The target is DNA polymerase subunit beta from Verrucomicrobiota, possibly a single domain of it.

Target sequence: MLIDDRFKANAHDLCKQFGISRLYVFGSIARGEETHRSDIDFLAEFDTPSPATMPERYLGFIEEAQKRFDRPVQLMTPRMIRNPHLKRSIERDLTVIHE

Starting minibinder: NKESYFVYLLANGKLPTDEIYKKFLKKLRYFRKAKKELKKKKKKGKMTKADKKMEKRIDRLEKGAKKFLKEYEDEFKDAEKKLEQ

Structure prediction before any mutation:
Amino acid sequence: MLIDDRFKANAHDLCKQFGISRLYVFGSIARGEETHRSDIDFLAEFDTPSPATMPERYLGFIEEAQKRFDRPVQLMTPRMIRNPHLKRSIERDLTVIHE
Amino acid sequence: NKESYFVYLLANGKLPTDEIYKKFLKKLRYFRKAKKELKKKKKKGKMTKADKKMEKRIDRLEKGAKKFLKEYEDEFKDAEKKLEQ
């Protein structure tokens, strides 16, 4: 099971480092359909987003999460989810990891 | 609130979107260079398991950078319209 106490502890650390108030997983990981090679699909709500800080925070999270979880990582924010079909699919599967 | 903060920065000239573009363009150039080096290894048949893992990670980082840049372009346009009103 990928989502265990170690996974959550690592995720909490990353959220503190990059200023994320709430973090979810969705997709195959959230549905329990993951393989050892499955991507991790995250949805993040960032604290105090700002044009000056967000490039480093957004990409930094992806980079560090990929290192810690040894898997490819996709990161979405609420603003990136503009397609209503995609939004419904993601909302169906959300699992809270950090808040 | 993000729009309000973005509109404030535009009106006061303190953190222009050029700085954001500059940072993302620098990241995209780095990813492109790294992909080119891995492509050379792949052509020679010298890709290791670690190289394949790196290729996927770089691909995700590049895709993330492009998504974030597009979102900022859209947010900038929305903020300009509000400022004109």

Every structure and every effect on binding described here is a computer prediction, not a measurement.

## Position 31

Binder Phe31, in the second helix, has no steady contact with the target. What happens on changing phenylalanine 31 to tyrosine?

The modelled interface improves, and this mutant becomes the parent sequence. Tyr31 hydrogen-bonds to target Glu63, which also gains a salt bridge from binder Lys27. The added hydroxyl probably gives the ring a way to engage that carboxylate.

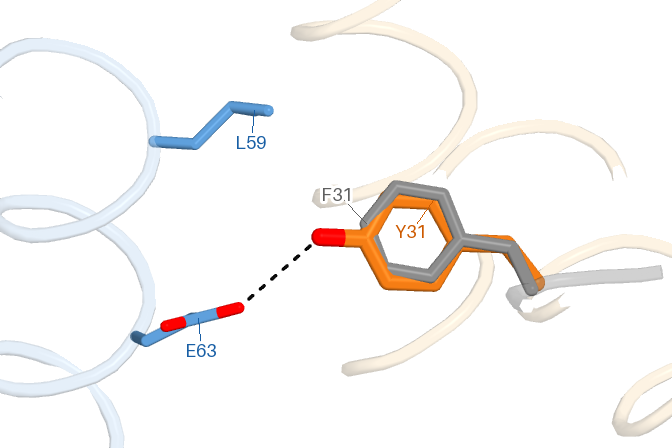
Phenylalanine 31 to tyrosine near target Leu59 and Glu63, with the old side chain gray, the new one orange and target residues blue. The close-ups each come from a single predicted structure, whose polar contacts are dashed; only those that persist from model to model count as bonds in the text.

## Positions 2, 68 and 71

Binder Lys2 grazes the target. In the third helix, Phe68 lies against target Met54, Pro55, Tyr58 and Met80, while Glu71 pairs with target Arg79 and Arg82. What follows from lysine 2 to arginine, phenylalanine 68 to tryptophan and glutamate 71 to isoleucine?

The mutant ranks far lower, with no reliable placement on the target. Tryptophan may crowd the hydrophobic patch, and isoleucine cannot form salt bridges, but their effects cannot be separated.

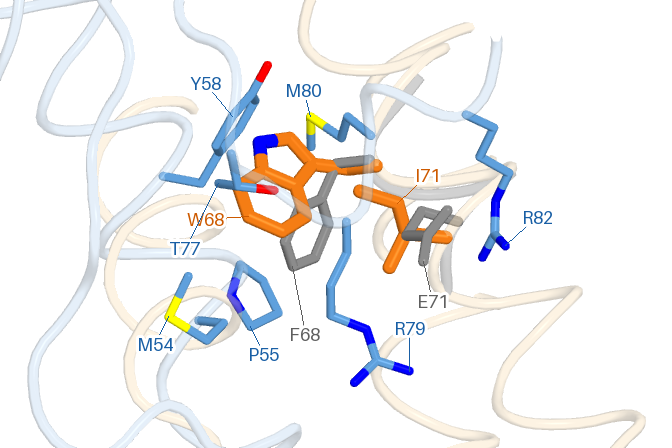
Phenylalanine 68 to tryptophan and glutamate 71 to isoleucine, overlaid on the parent pose near target Met54, Tyr58, Arg79 and Arg82.

## Position 67

Binder Lys67 rests on target Met76 and Met80. How does lysine 67 to arginine fare?

It is predicted to bind better and is carried forward. Arg67 keeps both methionine contacts and hydrogen-bonds to target Gln74. Its broad guanidinium group likely reaches polar partners while the stem stays packed.

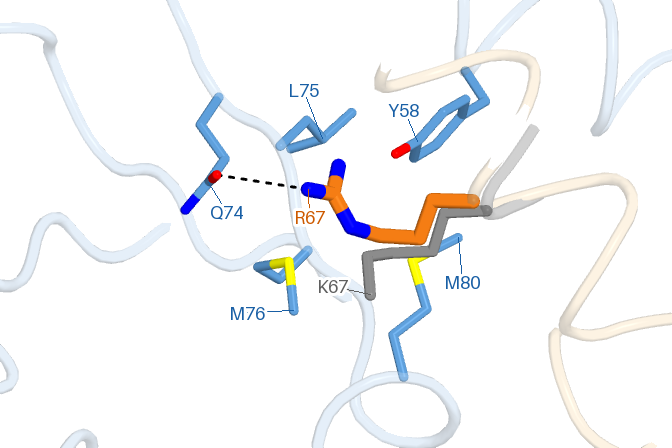
Lysine 67 to arginine beside target Gln74, Met76 and Met80.

## Positions 53, 68 and 71

Binder Lys53 pairs with target Asp70, Phe68 covers the hydrophobic patch, and Glu71 holds target Arg79 and Arg82. What about lysine 53 to arginine, phenylalanine 68 to serine and glutamate 71 to isoleucine?

The modelled interface deteriorates sharply, leaving no trustworthy pose. Serine would leave the patch uncovered, although the isoleucine shared with the earlier mutant could account for both results.

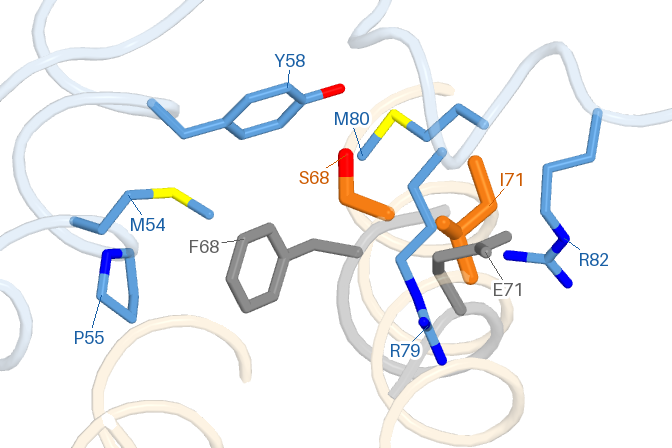
Phenylalanine 68 to serine and glutamate 71 to isoleucine, overlaid on the parent pose near target Tyr58, Arg79 and Met80.

## Positions 15, 17 and 39

Binder Leu15, in a loop, and Thr17 and Lys39, in the second helix, make no lasting target contacts. Do leucine 15 to alanine, threonine 17 to isoleucine and lysine 39 to glutamate matter?

Together they rank higher, and all three enter the parent sequence. Only Ala15 touches the target, at Pro51, but binder Pro16, Ile20 and Lys23 gain contacts with target Pro51 or Ala52. Closer seating against this target loop may outweigh binder Glu71's lost salt bridge to target Arg79.

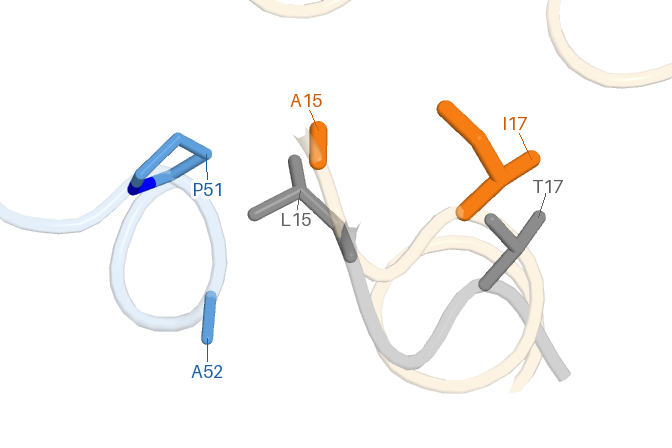
Leucine 15 to alanine and threonine 17 to isoleucine near target Pro51 and Ala52.

## Positions 4, 5 and 61

In the binder's first helix, Ser4 is free and Tyr5 touches target Thr48; in the third, Leu61 packs against target Ile62 and Glu63. What comes of serine 4 to methionine, tyrosine 5 to glutamine and leucine 61 to asparagine?

Predicted binding is much worse. Met4 finds no partner, Gln5 only brushes target Pro49, and Asn61 trades its packing for a hydrogen bond to target Gln66. That bond probably cannot repay the lost nonpolar contact.

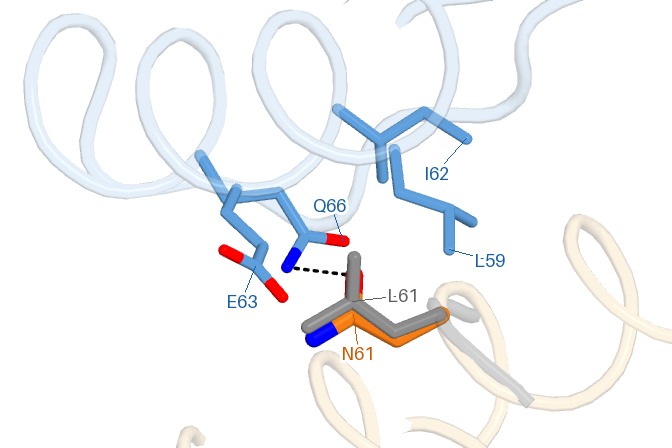
Leucine 61 to asparagine near target Ile62, Glu63 and Gln66.

## Positions 6, 60 and 71

Binder Phe6 touches target Pro51 and Met54, Arg60 pairs with target Asp39 and lies on Pro72, and Glu71 pairs with target Arg82. What is the effect of phenylalanine 6 to tyrosine, arginine 60 to glutamate and glutamate 71 to arginine?

This mutant ranks far lower and has no dependable pose. Both charge reversals would bring like charges together, a plausible cause, though neither is tested alone.

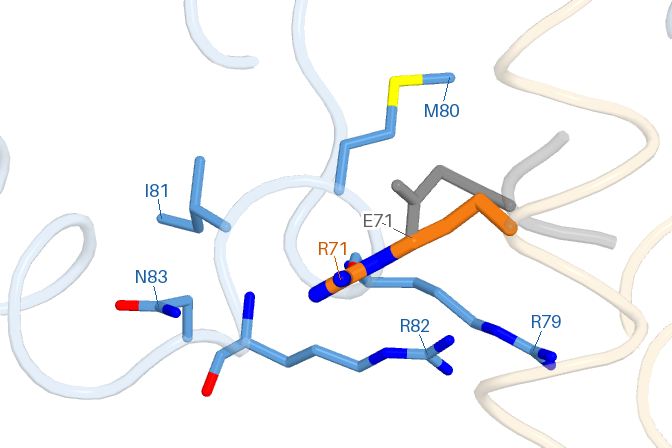
Glutamate 71 to arginine, overlaid on the parent pose near target Arg79, Met80 and Arg82.

## Positions 16, 60 and 72

Binder Pro16 touches target Ala52, Arg60 pairs with target Asp39, and Tyr72 leans on target Arg79. Where do proline 16 to methionine, arginine 60 to tryptophan and tyrosine 72 to glutamate lead?

The modelled interface deteriorates greatly. Met16 meets target Pro51 and Trp60 lies against target Asp39, Pro72 and Gln74, but Glu72 loses contact. The binder shifts, and its Phe6 and Leu9 leave target Pro51. Added bulk at 60 or the missing ring at 72 could be responsible.

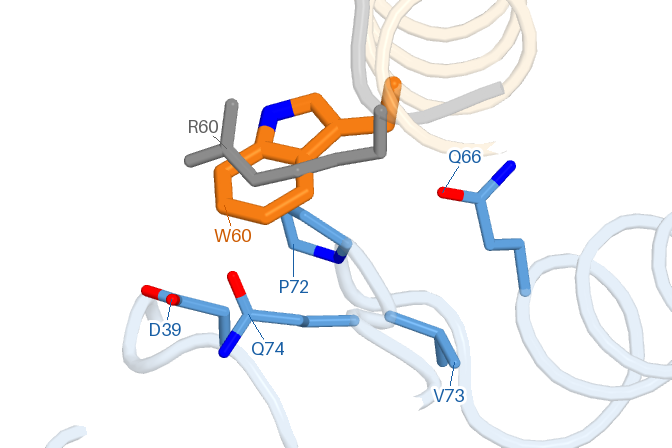
Arginine 60 to tryptophan beside target Asp39, Pro72 and Gln74.

## Position 75

Binder Glu75, in the third helix, forms a salt bridge with target Arg79. What does glutamate 75 to serine do?

The mutant is predicted to bind worse. Ser75 hardly reaches that arginine, which binder Glu71 picks up, and binder Phe6 and Leu9 lose target Pro51. Serine may lack the necessary charge, reach or both.

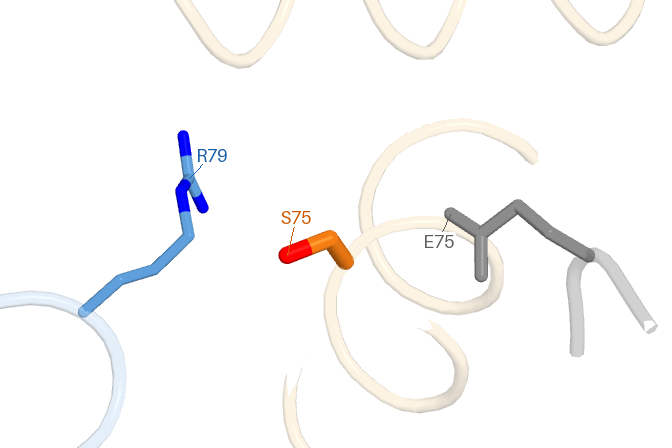
Glutamate 75 to serine near target Arg79, with the old binder overlaid on the new pose.

## Another residue at 75

With binder Glu75 still paired to target Arg79, what about glutamate 75 to aspartate?

It ranks lower than the parent sequence. Asp75 keeps the salt bridge and binder Glu71 joins it, but binder Ala15 loses target Pro51. Charge alone seems insufficient; glutamate's extra length may let the binder sit better.

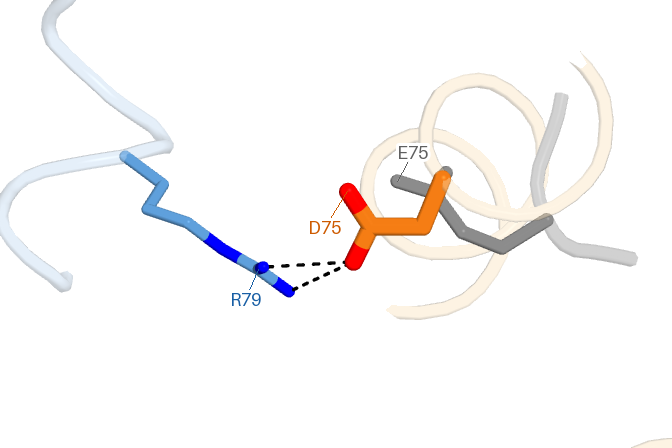
Glutamate 75 to aspartate beside target Arg79.

## Positions 5, 6 and 61

Binder Tyr5 touches target Thr48, Phe6 touches target Pro51 and Met54, and Leu61 touches target Ile62 and Glu63. How do tyrosine 5 to glutamate, phenylalanine 6 to tyrosine and leucine 61 to glutamate play out?

The mutant falls far down the ranking, with no credible pose. Glu61 would put a negative charge beside target Glu63 in place of nonpolar packing, though the first-helix substitutions may contribute too.

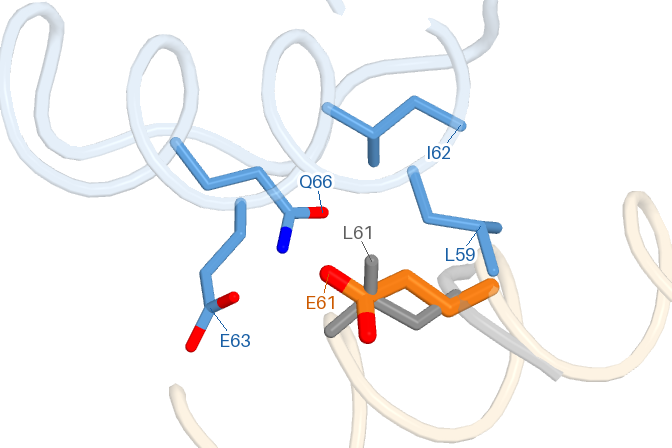
Leucine 61 to glutamate, overlaid on the parent pose near target Ile62 and Glu63.

## Positions 20, 60 and 81

Binder Ile20 contacts target Pro51, Ala52 and Pro55, Arg60 pairs with target Asp39, and Lys81 has no steady partner. What results from isoleucine 20 to alanine, arginine 60 to alanine and lysine 81 to glutamate?

The modelled interface improves, and all three are kept. Ala20 retains target Ala52 and Pro55, Ala60 only skims the surface, and Glu81 stays free. The binder shifts: its Ile17 reaches target Pro51 and Ala52 and its Lys27 pairs with target Glu63, while its Phe6 and Leu9 let go. Smaller side chains may allow this new seating, in which the Asp39 salt bridge is dispensable.

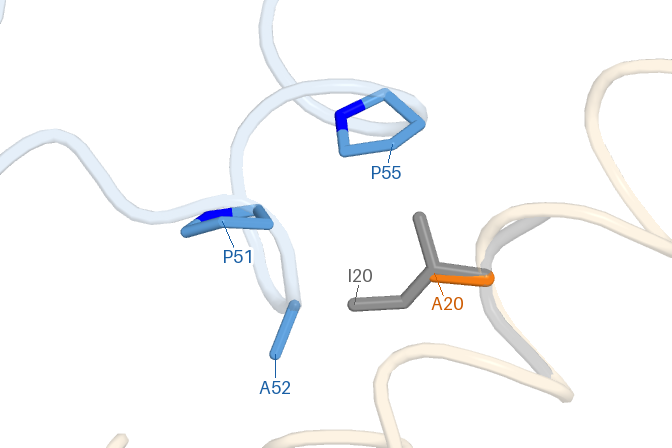
Isoleucine 20 to alanine near target Pro51, Ala52 and Pro55, with the old binder overlaid on the new pose.

## Positions 32, 75 and 79

Binder Glu75 now touches target Pro51 as well as Arg79, while binder Arg32 and Ala79 have no steady contacts. What about arginine 32 to lysine, glutamate 75 to glycine and alanine 79 to threonine?

Predicted binding worsens. None of the new residues holds the target, although binder Tyr5 and Tyr8 gain target Pro51. Losing Glu75 is the likeliest cause, given the single substitutions there, and glycine may also loosen the helix.

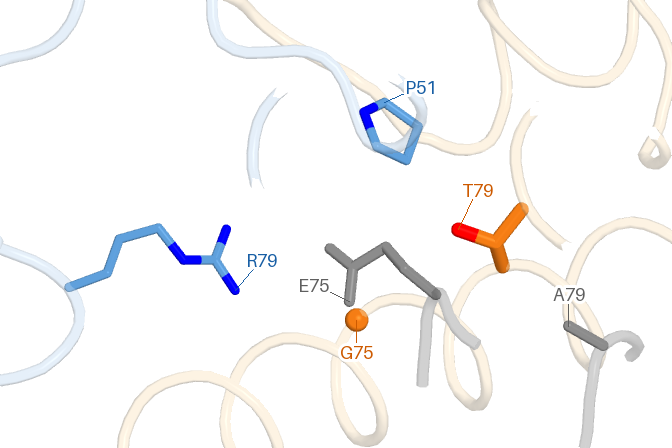
Glutamate 75 to glycine and alanine 79 to threonine near target Pro51 and Arg79.

## Positions 24, 57 and 65

Binder Phe24 packs against target Pro55 and Leu59, Arg57 engages target Gln66 and Asp70, and Ala65 grazes target Tyr58 and Leu59. What follows from phenylalanine 24 to histidine, arginine 57 to asparagine and alanine 65 to methionine?

The mutant ranks much lower. His24 keeps the same neighbors and Met65 meets target Leu59, while Asn57 holds target Gln66 but loses Asp70. The missing salt bridge and a more polar ring on a hydrophobic surface are both plausible costs.

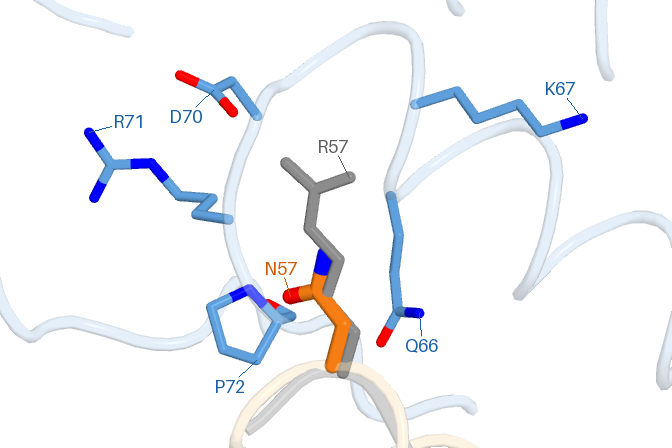
Arginine 57 to asparagine near target Gln66 and Asp70.

## Positions 14, 24 and 56

Binder Lys14 is free in its loop, Phe24 covers target Pro55 and Leu59, and Lys56 touches target Pro72 near the like-charged Arg37. How do lysine 14 to arginine, phenylalanine 24 to tyrosine and lysine 56 to arginine fare?

The modelled interface deteriorates. The three positions' contacts are unchanged, so they offer no explanation. Elsewhere, binder Ala20 loses target Pro55 and binder Tyr31 loses target Leu59, perhaps because the new hydroxyl disturbs nearby packing.

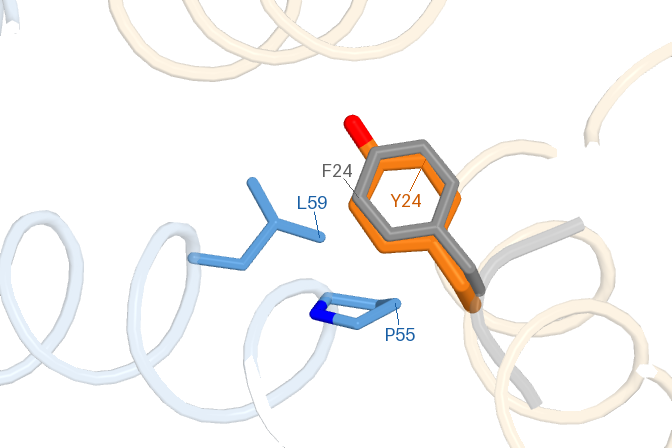
Phenylalanine 24 to tyrosine beside target Pro55 and Leu59.

## Position 57

Binder Arg57 hydrogen-bonds through its backbone to target Gln66 and forms a salt bridge with target Asp70. What does arginine 57 to lysine do?

The ranking is essentially unchanged, and the parent sequence stays. Lys57 preserves both interactions and also touches target Arg71, suggesting that either long, positive side chain serves.

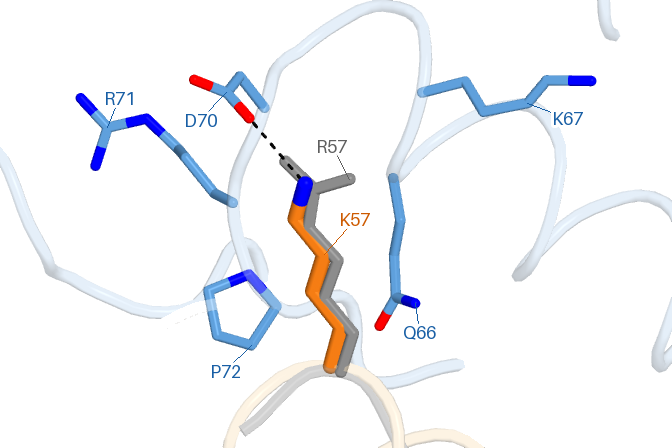
Arginine 57 to lysine near target Gln66, Asp70 and Arg71.

## What the target wants

The best design ranks far above the start and has a confidently predicted interface. It carries Ala15, Ile17, Ala20, Tyr31, Glu39, Ala60, Arg67 and Glu81.

Final sequence: NKESYFVYLLANGKAPIDEAYKKFLKKLRYYRKAKKELEKKKKKGKMTKADKKMEKRIDALEKGAKRFLKEYEDEFKDAEEKLEQ

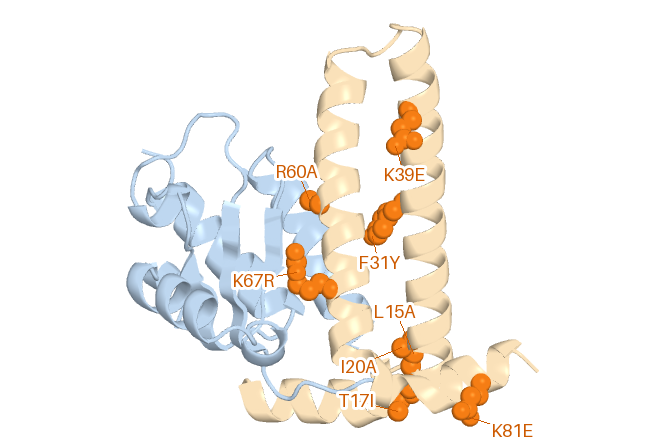
The final complex, with the target pale blue, the binder pale orange and side chains that differ from the start as orange spheres.

The predictions favor a nonpolar center: binder Phe24, Leu61 and Phe68 cover target Met54, Pro55, Tyr58, Leu59, Ile62 and Met80, while binder Ile17, Tyr72 and Phe76 gather around target Pro51. Small residues at binder positions 15, 20 and 60 appear to help, though each arrives with other substitutions.

Around that center, they favor positive binder residues at 23, 27, 53 and 57, facing target Glu56, Glu63 and Asp70, and glutamates at 71 and 75, facing target Arg82 and Arg79. Single substitutions give the clearest support: tyrosine at 31 for target Glu63, glutamate's reach at 75, and arginine at 67, which finally hydrogen-bonds to target Tyr58 and the Leu75 backbone.

The predictions argue against shortening binder Glu75. Less certainly, since the evidence comes from combined substitutions, they disfavor polar residues at 24 and 61, resizing Phe68, glutamate or tryptophan at 60, and removing the charge at 57 or 71.